Scientist: The target is the translation initiation inhibitor from Corynebacterium: MVAFDSDANIVGEGDIEAQTEQVFKNLQAVVEEAGGTINNIVSTTTYLADVTDAPVVNAARARYFTGEVLPTHTVIGVVALARPQFLVEISAVAYLGDL

The starting binder is: DRILRAVREPVRVLRRYAGPIILILDYVDDDDHAVLIFRIDGDSPPRPDPRELLDDLDFDFEVRVDDDGDLYIYVYV

Colleague: Every structure and binding outcome here is predicted, and none is measured.

Scientist: What do the binder mutations D32E, in the second strand, and P50V, in the second helix, do?

Colleague: Computed binding stays level, so the starting design remains the running best. E32 keeps aspartate's salt bridge to target R83 and also packs against it. Position 50 makes no steady target contact either way.

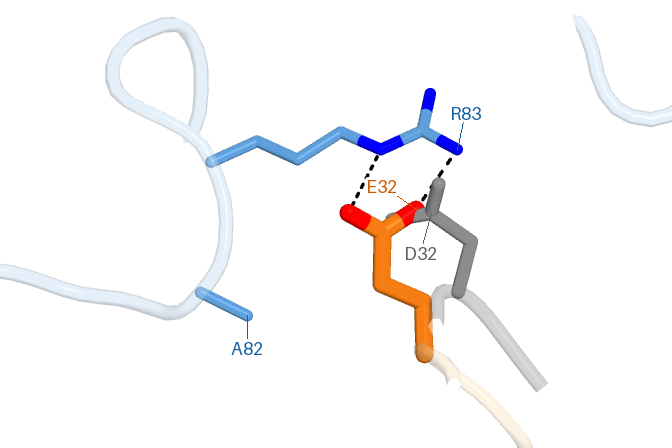
D32E near target A82 and R83, with the old side chain gray, the new one orange and target residues blue. Only one of the repeated predictions is pictured each time, with dashes for its possible hydrogen bonds; the text goes by what most predictions agree on, which may be fewer bonds.

Scientist: And L25I, in the first strand?

Colleague: It outperforms the start in silico and becomes the running best. Isoleucine keeps the backbone hydrogen bond to target A92 and the packing against L27 and V30, though it stops packing against A92. Binder I3 gains target V30, and binder L23 gains target L96. Beta-branched side chains favor strands, which may steady this pairing.

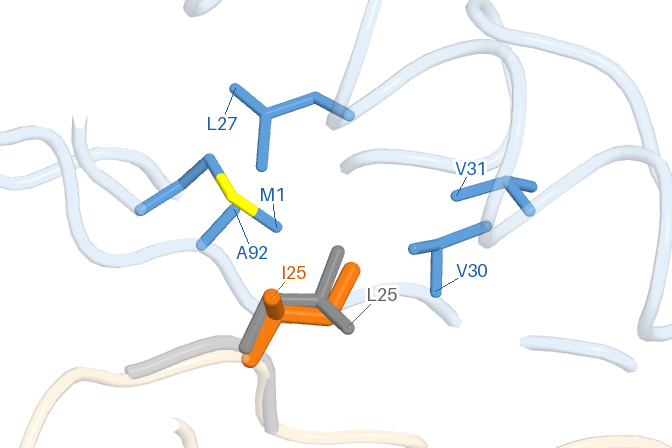
L25I among target M1, L27, V30, V31 and A92.

Scientist: What about L4W in the first helix, with P20I in the first strand?

Colleague: The pair is predicted to be very harmful and is dropped. L4 lay against target A29, V30 and E33, and P20 against target Y95 and G97, but the variant cannot be placed reliably. Tryptophan may crowd the target helix, though either mutation could be responsible.

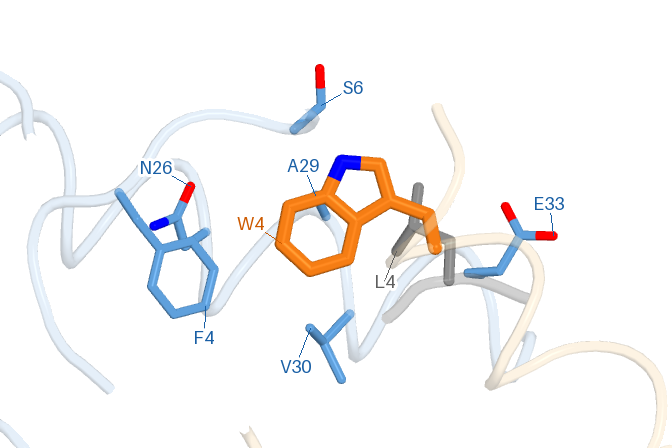
L4W near target A29, V30 and E33.

Scientist: And P20S alone?

Colleague: It is predicted to be harmless, but isn't kept. Serine holds target Y95 and loses G97, suggesting that the proline ring is dispensable.

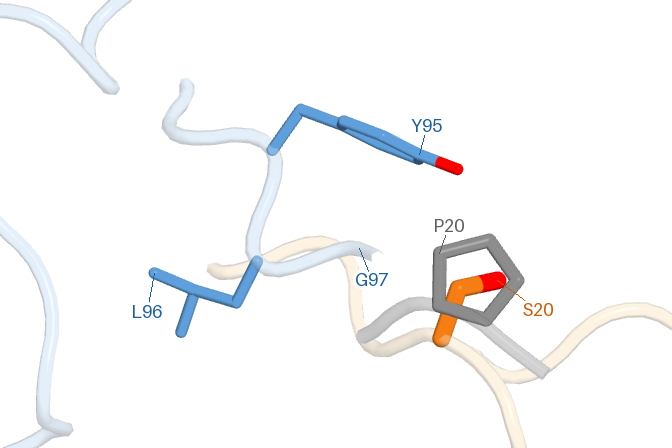
P20S beside target Y95, L96 and G97.

Scientist: How does R8L, in the first helix, fare?

Colleague: Computed binding goes down sharply, so R8 stays. Its salt bridge to target E33 gives way to leucine packing against A29, V30 and E33. Binder R12 takes over the bridge, while binder L4 loses target A29 and E33. The original charge pair probably helps position the helix.

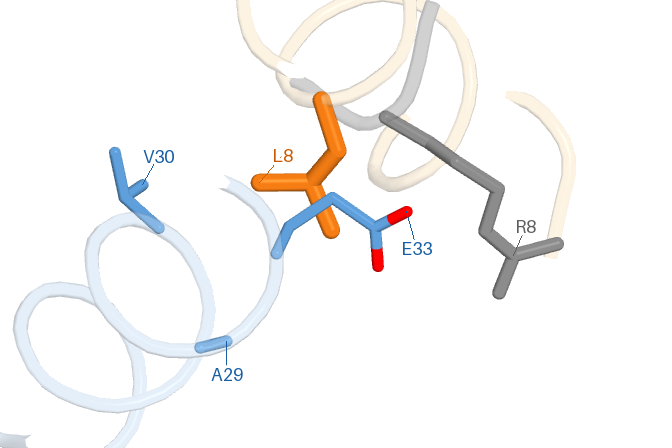
R8L near target A29, V30 and E33, with the old binder laid onto the new pose.

Scientist: What about G19R, early in the first strand?

Colleague: It matches the running best in silico and is set aside. Glycine had no steady contact, and arginine only grazes target G97 and L99. The binder's first helix gains some packing, but its I21 stops packing against target L96.

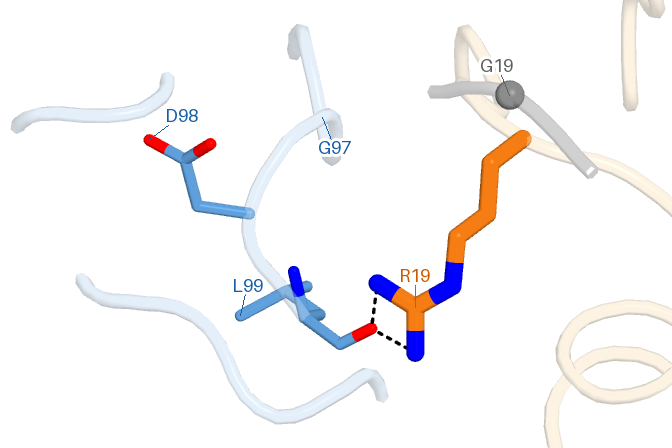
G19R beside target G97, D98 and L99.

Scientist: And L4I?

Colleague: That underperforms in silico, so leucine stays. Isoleucine keeps target E33 but loses A29 and V30. Branching next to the backbone may fit this helical position poorly.

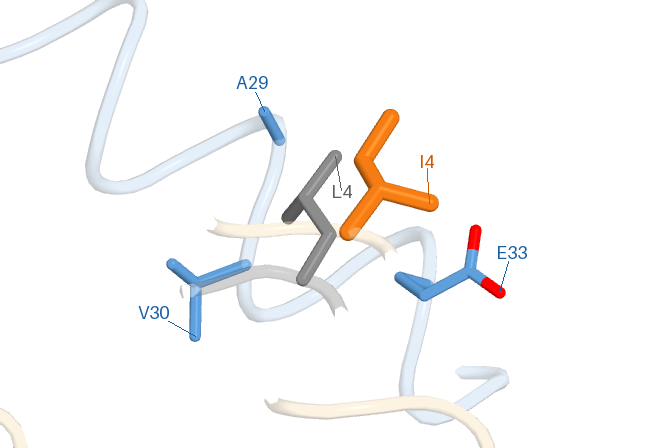
L4I facing target A29, V30 and E33.

Scientist: Suppose a step combines D29L, in a loop, with D32N?

Colleague: Computed binding is essentially unchanged, and neither is kept. L29 still contacts target A82 and removes a negative charge near target E89, while N32 gives up the salt bridge to target R83. The effects may cancel, or both may be small.

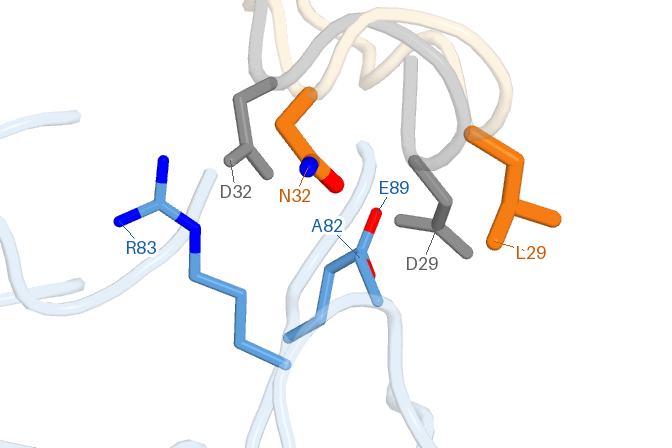
D29L and D32N near target A82, R83 and E89.

Scientist: What do I22V and L36F do, in the first and second strands?

Colleague: Together they are predicted to be harmless, leaving the running best as it is. Glancing contacts become firmer, V22 against target Y95 and F36 against target V30. Binder I3 loses V30, however, so packing may merely be redistributed.

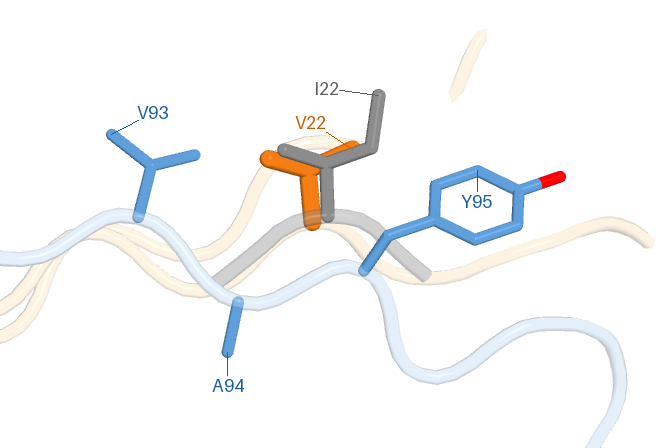
I22V beside target V93, A94 and Y95.

Scientist: And I21L, I22L and D26F along the first strand, plus D32E?

Colleague: Computed binding goes down, and the set is dropped. L21 adds a backbone bond to target G97, L22 rests on target Y95, and E32 keeps the bridge to target R83. F26 removes a like charge near target E89, but loses the hydrogen bond to S91 and hardly packs. That trade, or leucine's weaker strand preference, could be the cost, but nothing isolates either.

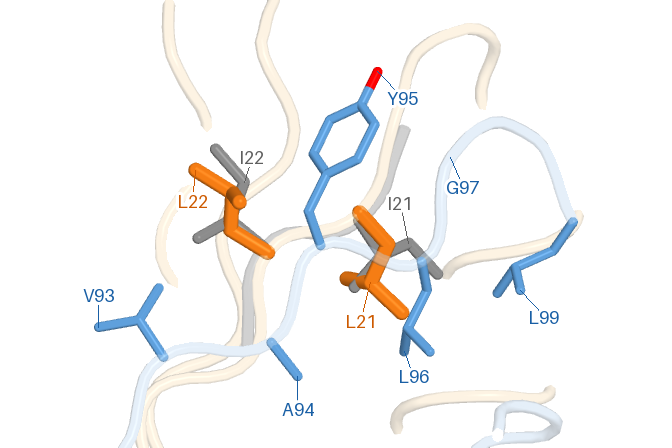
I21L and I22L along target V93 to G97 and L99.

Scientist: What if G19R comes with the loop mutation P45I?

Colleague: The combination is predicted to be helpful and becomes the running best. R19 again just brushes target G97 and L99. Since G19R alone made no difference, P45I appears to matter, by itself or with R19. The contacts don't explain why, as neither P45 nor I45 steadily touches the target.

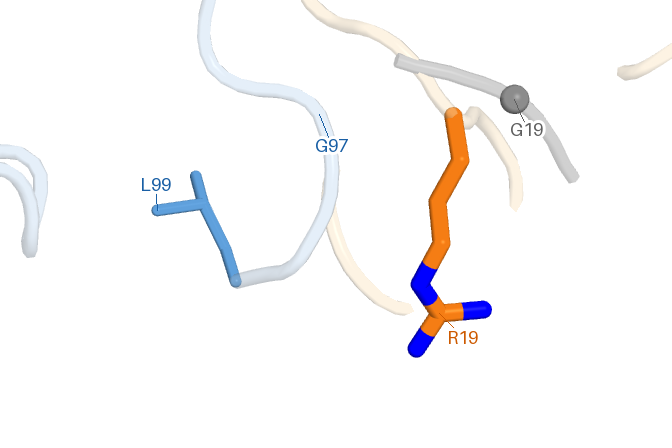
G19R near target G97 and L99.

Scientist: How about I21A?

Colleague: It underperforms badly in silico, so I21 stays. The backbone bond to target L96 survives and another forms to G97, so the contacts don't account for the loss. Isoleucine's bulk and strand preference may support the binder's own structure.

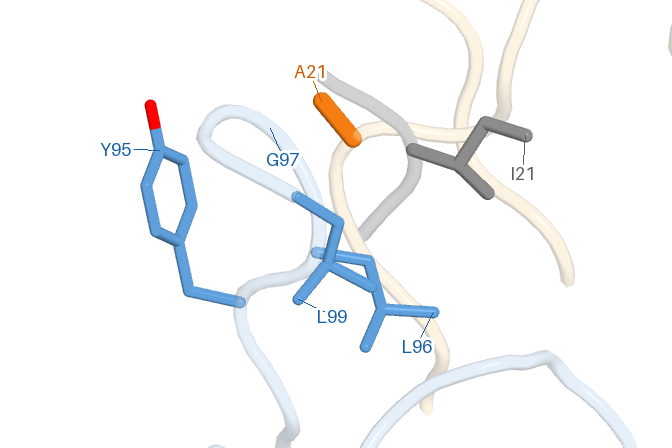
I21A beside target Y95, L96, G97 and L99.

Scientist: And I3P, near the start of the first helix?

Colleague: Computed binding goes up, making this the running best. Proline only skims target V30, where isoleucine packed. Meanwhile binder P20 shifts from target Y95 to A34 and L96, and binder I21 gains a backbone bond to target G97. Proline often suits a helix's first turn, and may let the binder settle differently.

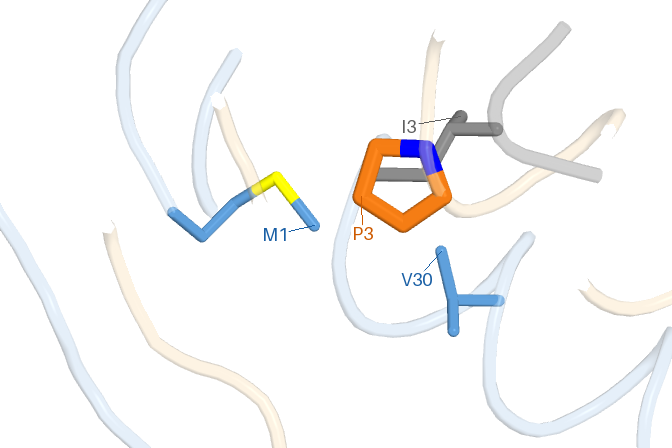
I3P near target M1 and V30.

Scientist: What about V11A in that helix, with L23Y, Y27F and L36K in the strands?

Colleague: This step is predicted to be severely harmful and is discarded. No dependable bound arrangement emerges. Previously L23 packed against target V30 and V31, and Y27 against target V2, A82, F86 and E89, while V11 and L36 made only light contact. Tyrosine might overfill the site at 23, or lysine might put charge in nonpolar surroundings, but the causes can't be separated.

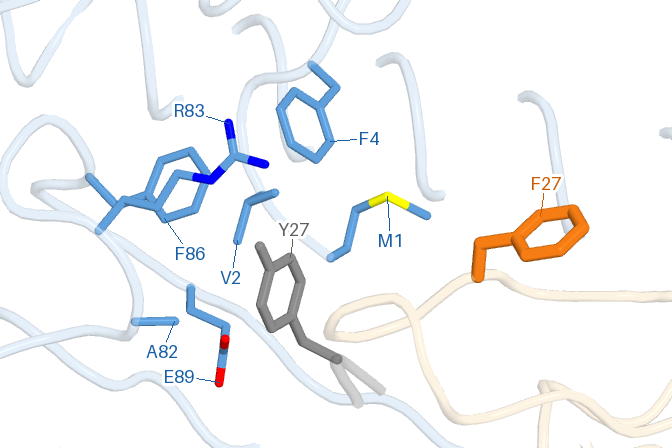
Y27F near target V2, F4, A82, F86 and E89, with the variant laid onto the earlier design's pose.

Scientist: And V7P, in the first helix?

Colleague: Computed binding goes down steeply, so it isn't kept. Valine sat against target E33 and A34, whereas proline has no steady contact. This far into a helix, its missing amide hydrogen probably disrupts the backbone bonding.

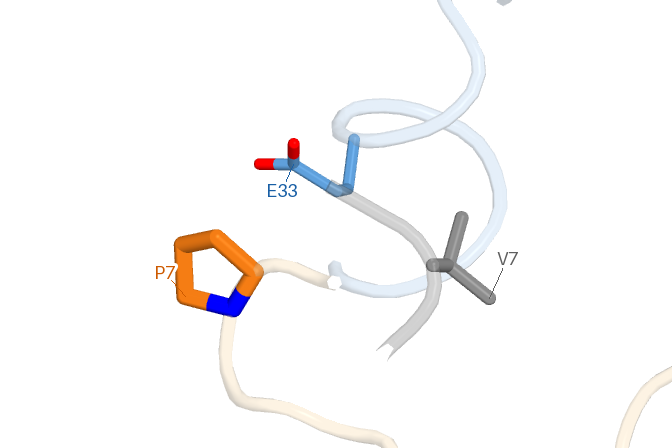
V7P near target E33, with the old binder laid onto the new pose.

Scientist: What happens with D1S at the binder's tip, plus L4A, V7A and P20S?

Colleague: They outperform the running best in silico, and all are carried forward. S1 reaches target N26, where aspartate had no steady contact. A4 touches target A29 as well as V30, A7 largely withdraws, and S20 moves to target Y95. Binder V11 now packs against target E33 and A34, and binder R15 hydrogen-bonds to the A34 backbone. Small, helix-friendly alanines may let the helices sit closer, though no single mutation can take the credit.

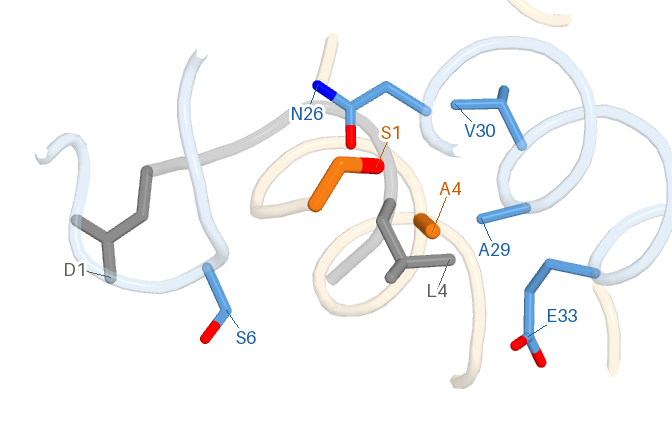
L4A and D1S near target S6, N26, A29, V30 and E33.

Scientist: And R15K in the first helix, A18E in the following loop, I21N and Y27M?

Colleague: The variant underperforms by a wide margin in silico and is dropped. It has no reliable placement on the target. R15 had bonded to the backbone of target A34 and G35, A18 and I21 lay by target L99, and Y27 packed among target V2, F4, A82, F86 and E89. Losing the aromatic ring or making position 21 polar could each hurt, but neither is isolated.

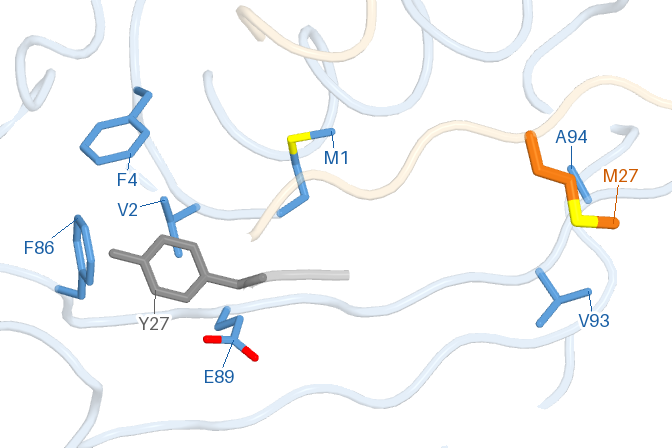
Y27M near target V2, F4, F86 and E89, with the variant laid onto the earlier design's pose.

Scientist: Which design is best overall?

Colleague: The one carrying D1S, I3P, L4A, V7A, G19R, P20S, L25I and P45I, which far outperforms the start in silico: SRPARAAREPVRVLRRYARSIILIIDYVDDDDHAVLIFRIDGDSIPRPDPRELLDDLDFDFEVRVDDDGDLYIYVYV

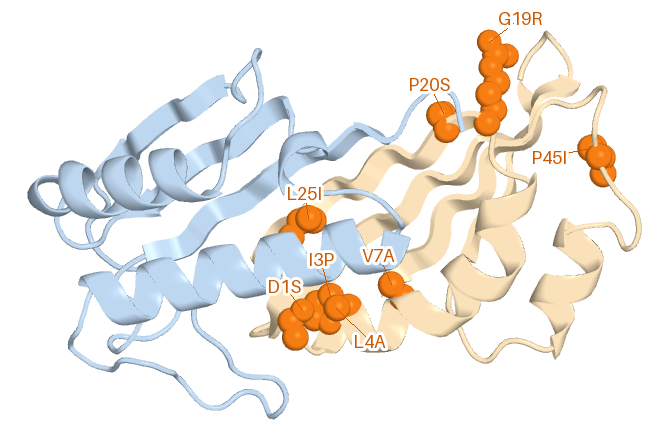
The final complex, with the target pale blue, the binder pale orange and side chains that differ from the start as orange spheres.

Scientist: So what does this target want from a binder?

Colleague: The predictions favor a strand that pairs with the target's backbone, binder I21, L23 and I25 bonding to target L96, A94 and A92. They prefer isoleucine at 21 and 25, with L23 and I25 giving nonpolar cover to target V30. Binder Y27 lies in the patch around target F4 and F86, though it is never changed alone. An acidic side chain can pair with target R83, as binder D30 does in the best design, but the bridge from position 32 looks optional.

On the binder's first helix, the predictions favor R8 paired with target E33, while V11 and R15 meet the end of the target helix. Proline suits position 3, and alanines at 4 and 7 fit within the best combination. They disfavor proline at 7, isoleucine at 4, leucine at 8 and alanine at 21. Tryptophan at 4 and tyrosine at 23 are suspect too, though each appears only alongside other mutations.